Researcher: How does a minibinder grip a site where oily side chains sit among charged ones, across strands and a neighbouring helix? The target is a DUF3090 domain-containing protein from the Terrabacteria group.

Target sequence: MASESFDFEEVTRVTAGTIGEPGKRQFYLQLRAAGTLVSLALEKDQLRALTERLQEVFSRVPVPPAGPLPEMALEEPVAAIWRVGFMTLTYSQEEKAFEVSLVELVDEGEEPATGHFQASLPQMQALATHAAGIITAGRPPCPMCGGPIDHDGGVCPRLNGHH

Starting binder: KTISLRFDLDNREERRRLPREVTAALREAYRSGDDIRIEISFGGKDHEFDITSEEIKRNRTLVLPVPDDPDLFFMMYFRRDR

Computed backbone of the complex, before any changes:
């Protein structure tokens, strides 16, 4: 049977987190909608790209300073329903909300699950702030570029549009 | 050959169908060796992305360029399971 799909017009919480040792961390995206908790597995690069795009959006569309960051730790139990293979993000200025769409990573011939949710600017700002800390937490800054030290062989890697 | 897709992202139903359709096209192109062309309209602007078969075969993860438009963020990740 196919994995469970979801479509939430409103979430009460969206966060990210990791489980595991440095270098072997599994990343998660987690949503709460009413009484439903959804955890999705994803890769560090996927979370980084989402975080960086959100930071870019917020640098162009200023949001009033949020209050203290809410509790962002992953809620237990952390049991991913599926692994993210595809992700899109759009923003509606009229609704002042983000739309996130996701497709399950599946083998050929399998029908992927899909997920969709809307989240507010404060929710996505909290997500981006929290995720940025998670992405850098296991690595000290590189003395050469100021980024996290996770370079292979001591050479600063270059990623599309990153430093 | 080129697999062509077109979406109007001002339309909610088209925003909802895009992720599944692009995922399917990427998997088909990986098997066939085709290129992909994606045309998007959003906020009265047109955007075009080309993904070559070489990029699809060489990369587990593709992040496509997003236009410098604060109302549009279009990040496509494609990761093969090995």
């Amino acid at each position: 049977m196919a994995s469970e799909s979801f479509d939430f017009e409103e979430v009460t919480r969206v966060t990210a987190g990791t489980i595991g040792e440095p270098g072997k961390r599994q990343f998660y995206l987690q949503l709460r909608a009413a009484g439903t908790l959804v955890s999705l597995a994803l890769e560090k690069d996927q979370l980084r790209a989402l975080t960086e795009r959100l930071q870019e959006v917020f640098s162009r569309v200023p949001v009033p300073p949020a209050g203290p960051l809410p509790e962002m730790a992953l809620e237990e139990p952390v049991a991913a329903i599926w692994r993210v293979g595809f992700m899109t993000l759009t923003y509606s200025q009229e609704e002042k909300a983000f739309e996130v769409s996701l497709v399950e990573l599946v083998d050929e011939g399998e029908e992927p699950a899909t997920g969709h949710f809307q989240a507010s600017l404060p929710q996505m700002q909290a997500l981006a702030t929290h995720a940025a800390g998670i992405i850098t937490a296991g690595r000290p800054p590189c003395p050469m570029c100021g980024g996290p030290i996770d370079h292979d062989g001591g050479v600063c890697p270059r990623l599309n549009g990153h430093h | 050959k080129t697999i062509s897709l077109r979406f109007d992202l001002d339309n909610r139903e088209e925003r909802r169908r895009l992720p599944r359709e692009v995922t399917a096209a990427l998997r088909e192109a990986y098997r066939s060796g085709d290129d992909i062309r994606i045309e998007i309209s959003f906020g009265g602007k047109d955007h075009e992305f080309d993904i070559t078969s070489e990029e699809i075969k060489r990369n587990r993860t593709l992040v496509l360029p997003v236009p410098d438009d604060p109302d549009l963020f279009f990040m496509m990740y494609f990761r093969r399971d090995r």

Modeller: Every structure and outcome here is predicted, not measured. Swapped residues are always the binder's, and the partners they touch are the target's. Each round modifies the incumbent, the best design so far.

Researcher: What about alanine in place of Pro19, a helix residue resting on Phe86 and Ser101?

Modeller: Computed binding goes up, making this the incumbent. Ala19 keeps only the Phe86 contact, and two polar links disappear elsewhere, so contacts don't explain the gain. Alanine probably suits the helix better.

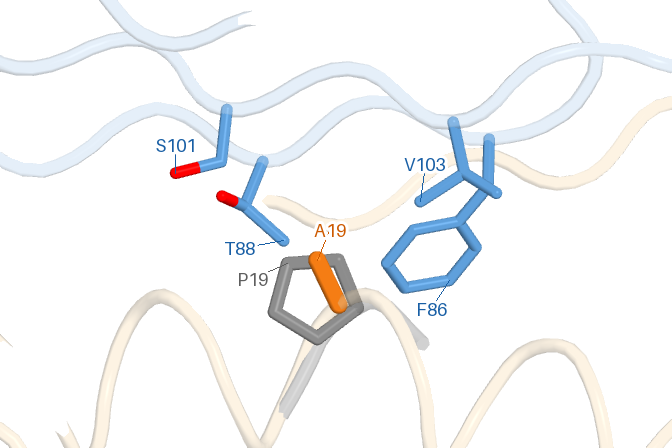
Alanine (orange) in place of Pro19 (gray), with target Phe86, Thr88, Ser101 and Val103 (blue). Dashes in these pictures mark polar contacts in a single prediction; the discussion ignores those that don't recur across predictions.

Researcher: And serine in place of Pro65, which has no stable partner, with phenylalanine in place of Leu72, which grazes Thr90 and Tyr91 from the binder's last strand?

Modeller: Both carry forward, as computed binding rises. Ser65 merely brushes Arg53, while Phe72 lies against Arg53, Val57 and Tyr91 and forms a backbone hydrogen bond with Tyr91. Firmer strand pairing may help, though neither swap is isolated.

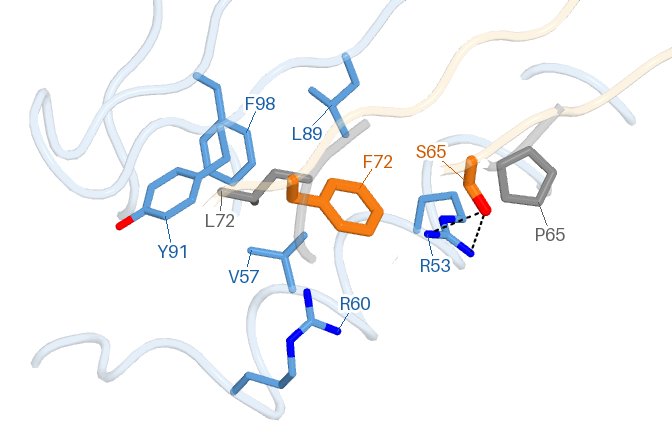
Serine and phenylalanine in place of Pro65 and Leu72, near target Arg53, Val57 and Tyr91.

Researcher: Further along that strand, Met75 touches Phe86. What does tyrosine in its place do?

Modeller: Computed binding goes down. Tyr75 meets Thr88 instead, and binder Leu18 and Val22 also lose Phe86. The rigid ring seems to disrupt a cluster that flexible methionine fits.

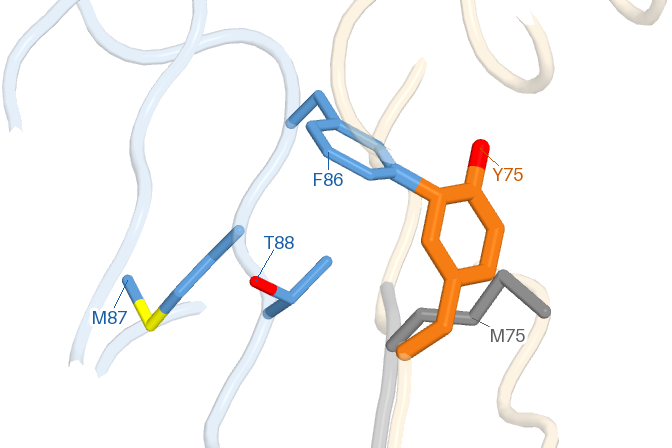
Tyrosine in place of Met75, with target Phe86, Met87 and Thr88.

Researcher: Glutamate in place of Pro67, which lacks a lasting contact, and lysine in place of Pro70, a loop residue against Gln93?

Modeller: Up goes computed binding, and both stay. Glu67 forms salt bridges with Arg53 and Arg60, despite the target's nearby Glu56. Lys70 adds a backbone hydrogen bond with Gln93. Charge matching and a freer backbone could each contribute.

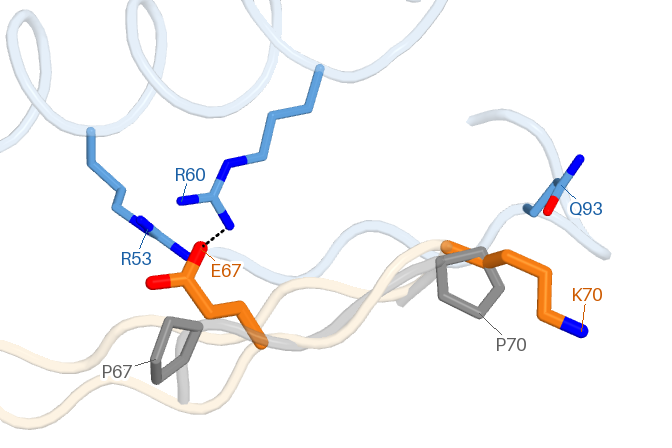
Glutamate and lysine in place of Pro67 and Pro70, with target Arg53, Arg60 and Gln93.

Researcher: Take leucine in place of Phe73, which covers Thr88 and Thr90, and glutamine in place of Phe74, which contacts Ala49, Arg53 and Leu89.

Modeller: Computed binding falls sharply. Leu73 hardly reaches the target, while Gln74 hydrogen-bonds to Arg53 but gives up packing against Ala49 and Leu89. A polar bond probably cannot repay the loss of two rings.

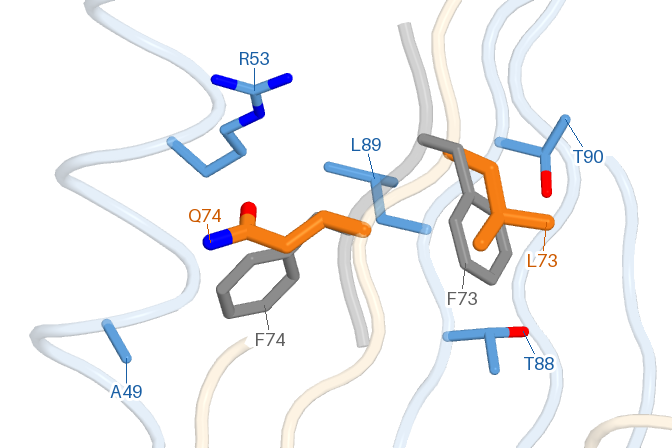
Leucine and glutamine in place of Phe73 and Phe74, near target Arg53, Thr88 and Leu89.

Researcher: How about lysine in place of Arg31 on the helix and alanine in place of Val66 on a strand? The originals just skim Glu108 and Arg53, respectively.

Modeller: Computed binding holds about level, so the incumbent stands. Lys31 gains a salt bridge with Glu108, perhaps offset by contacts lost elsewhere. Ala66 has no regular partner.

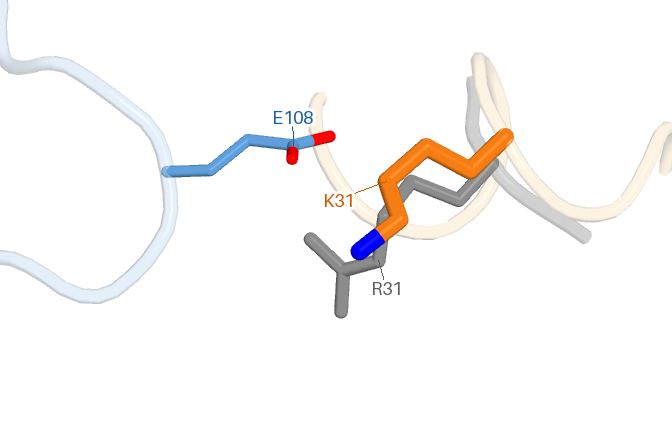
Lysine in place of Arg31, with target Glu108.

Researcher: Phe72 now touches Val57, Arg60, Val61 and Tyr91, and Phe74 still meets Ala49, Arg53 and Leu89. What of isoleucine and leucine, respectively, in their place?

Modeller: That lowers computed binding. The backbone bonds survive, but Ile72 loses Arg60 and Val61, and Leu74 loses Ala49. Being hydrophobic is apparently not enough for this pair.

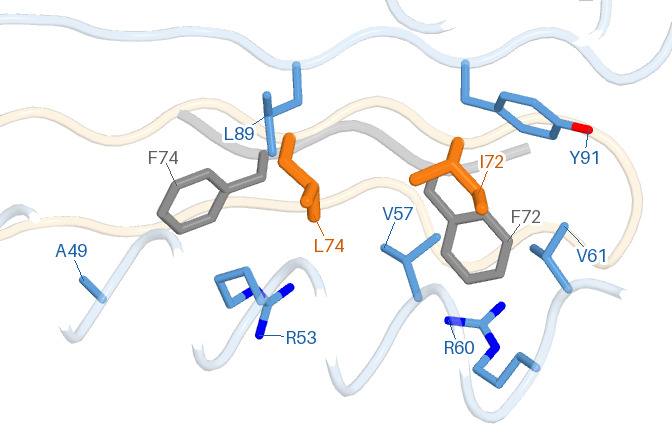
Isoleucine and leucine in place of Phe72 and Phe74, near target Ala49, Val57 and Tyr91.

Researcher: And tyrosine alone in place of Phe73, over Thr88 and Thr90?

Modeller: Computed binding drops. Tyr73 makes only glancing contact with Leu89 and Thr90, suggesting that the added hydroxyl is hard to accommodate.

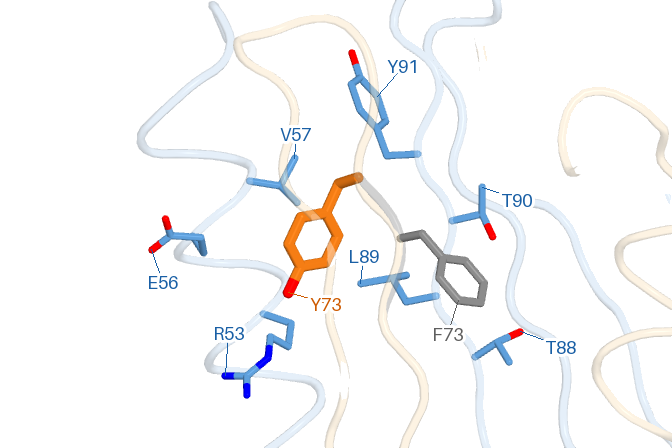
Tyrosine in place of Phe73, near target Thr88, Leu89 and Thr90.

Researcher: What happens with glycine in place of Phe72 and leucine in place of Phe74, the rings spanning the target's helix and strand?

Modeller: There is a large fall in computed binding. Both replacements scarcely meet the target, and binder Lys70 and Asp71 lose their hydrogen bonds to Gln93. Reduced packing and glycine's flexibility probably loosen the strand.

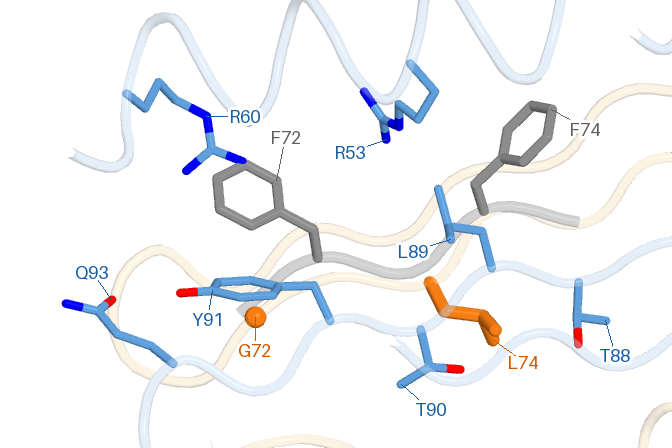
Glycine and leucine in place of Phe72 and Phe74, near target Arg53, Tyr91 and Gln93.

Researcher: Consider histidine in place of Arg15, a helix residue touching Thr90 and pairing with Glu95 and Glu99, plus alanine in place of Phe74, against Ala49, Arg53 and Leu89.

Modeller: Computed binding declines. His15 hydrogen-bonds to Thr90 but lacks both salt bridges, and Ala74 packs only against Arg53. Either loss could be responsible.

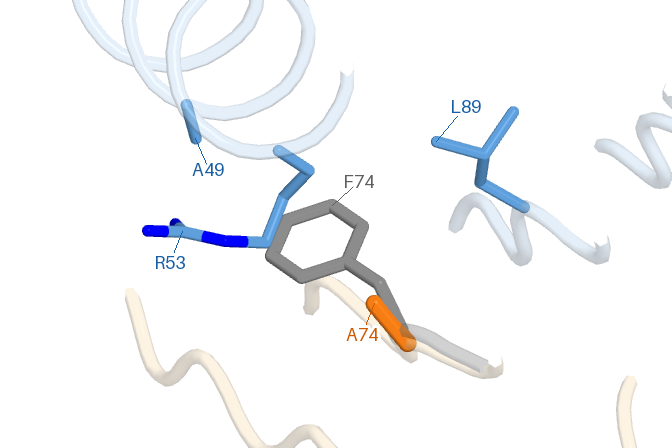
Alanine in place of Phe74, with target Ala49, Arg53 and Leu89.

Researcher: What about tryptophan in place of that same Phe74, with tyrosine in place of Phe78, which touches Glu43, Gln46 and Leu105?

Modeller: Computed binding goes up, and the incumbent takes both. Trp74 adds Leu50 and Met87 to the old contacts, while Tyr78 keeps the same partners. The larger ring plausibly fills the space between helix and strand better, though this round cannot separate the swaps.

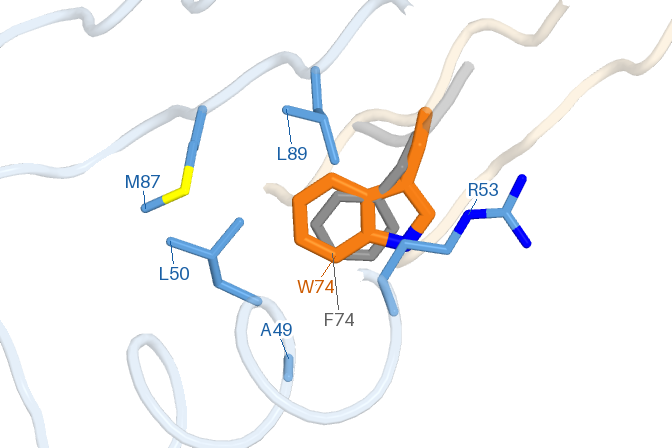
Tryptophan in place of Phe74, near target Leu50, Met87 and Leu89.

Researcher: Glycine in place of Asp71, which hydrogen-bonds to Gln93, and serine in place of Phe72, now against Arg53, Val57, Leu89, Tyr91 and Phe98?

Modeller: Computed binding barely moves, and neither is kept. Ser72 retains the Tyr91 backbone bond and hydrogen-bonds to Arg53. The contacts don't fully explain why losing the ring is tolerated; binder Trp74 may now provide enough anchoring.

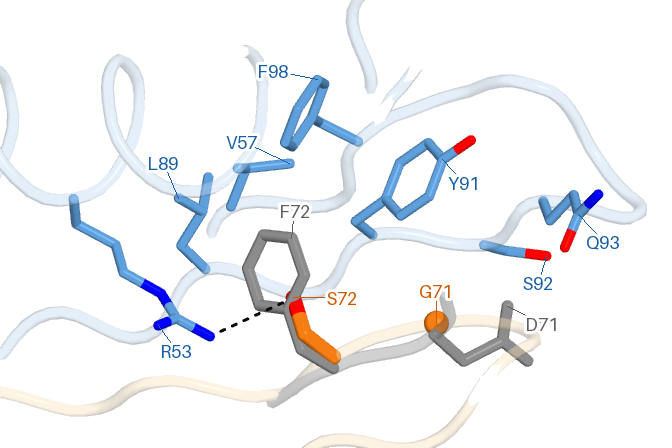
Glycine and serine in place of Asp71 and Phe72, near target Arg53, Tyr91 and Gln93.

Researcher: And phenylalanine in place of Leu18, which meets Phe86 from the helix, with threonine in place of Glu48, a strand residue without a stable partner?

Modeller: The incumbent remains, with computed binding essentially unchanged. Phe18 also meets Phe86, and Thr48 finds no partner. Leucine seems sufficient there.

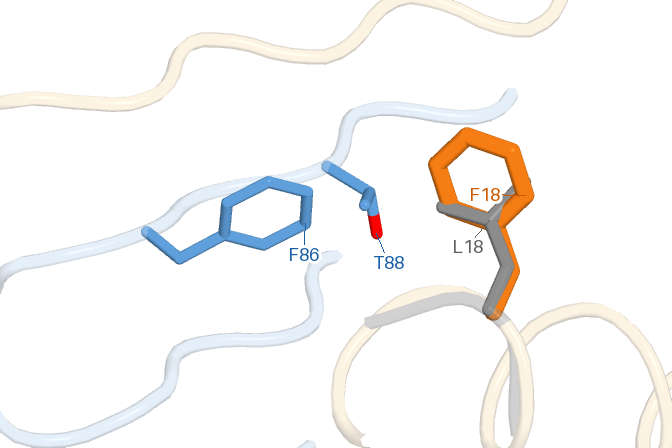
Phenylalanine in place of Leu18, with target Phe86 and Thr88.

Researcher: How about lysine in place of Arg27, which reaches Val106 and the Asp107 backbone from the helix, and arginine in place of Tyr78, against Glu43, Gln46 and Leu105?

Modeller: Computed binding stays about the same, so neither carries forward. Arg78 forms salt bridges with Glu43 and Asp45 but leaves Leu105, while Lys27 loses Val106. New charge pairs may simply balance lost packing.

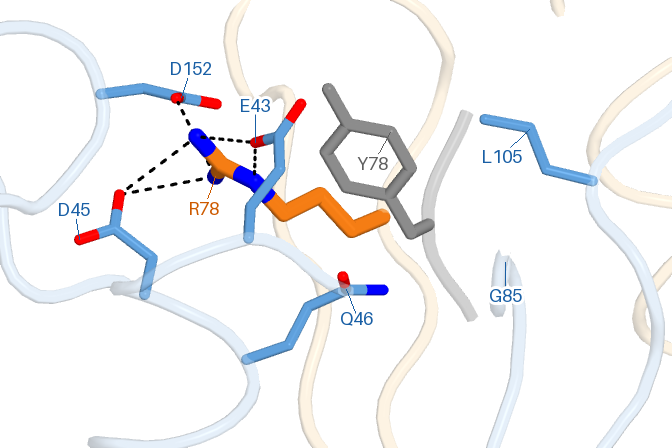
Arginine in place of Tyr78, near target Glu43, Asp45 and Leu105.

Researcher: What of methionine in place of Phe72, nestled by Val57 and Tyr91, and glutamine in place of Met75, on Phe86?

Modeller: This sends computed binding down. The binder shifts: Met72 meets Ser92, while Phe73 and Gln75 take over the backbone bonds with Tyr91 and Leu89. The strand appears to slip by one residue, perhaps because its hydrophobic pattern changes.

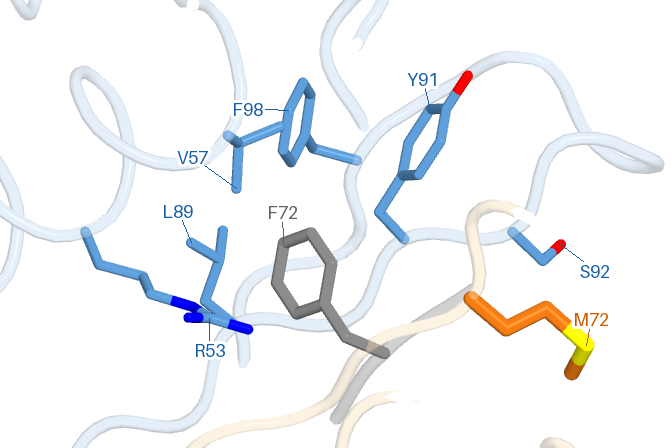
Methionine in place of Phe72, near target Val57, Tyr91 and Ser92.

Researcher: Which design is best overall?

Modeller: The incumbent carrying Ala19, Ser65, Glu67, Lys70, Phe72, Trp74 and Tyr78. Its computed binding is far above the start's, and its interface is confidently predicted.

Final binder: KTISLRFDLDNREERRRLAREVTAALREAYRSGDDIRIEISFGGKDHEFDITSEEIKRNRTLVLSVEDDKDFFWMMYYRRDR

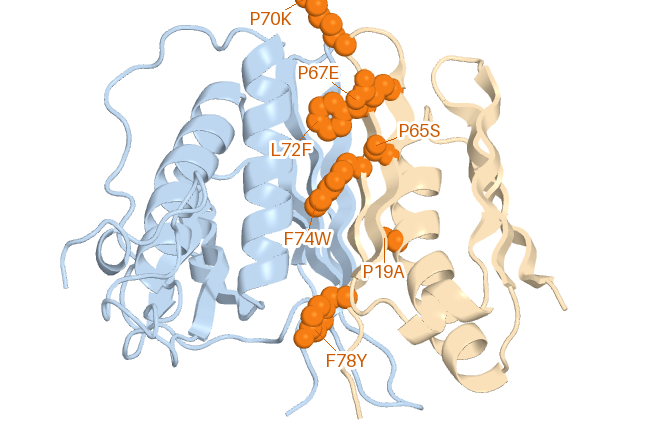
The final complex, with the target pale blue, the binder pale orange and changed side chains as orange spheres.

Researcher: So what does this target want from a binder?

Modeller: The predictions favor a strand whose positions 72, 74, 76 and 78 pair with the backbone of target Tyr91, Leu89, Met87 and Gly85. On that strand they prefer a large aromatic at 74, phenylalanine at 73 and methionine at 75. Phenylalanine suits 72, although serine is tolerated alongside Gly71 and Trp74, and 78 accepts a ring or arginine.

On the binder's helix, they favor nonpolar residues at 18, 19 and 22 around target Phe86, with alanine over proline at 19. Complementary charges line the rim: binder Glu67 faces target Arg53 and Arg60, and binder arginines face Asp7, Glu99 and Glu108. Extra salt bridges do not reliably raise computed binding. The predictions argue against tyrosine at 73 or 75, swaps that shrink 74, and changes that shift the strand's register.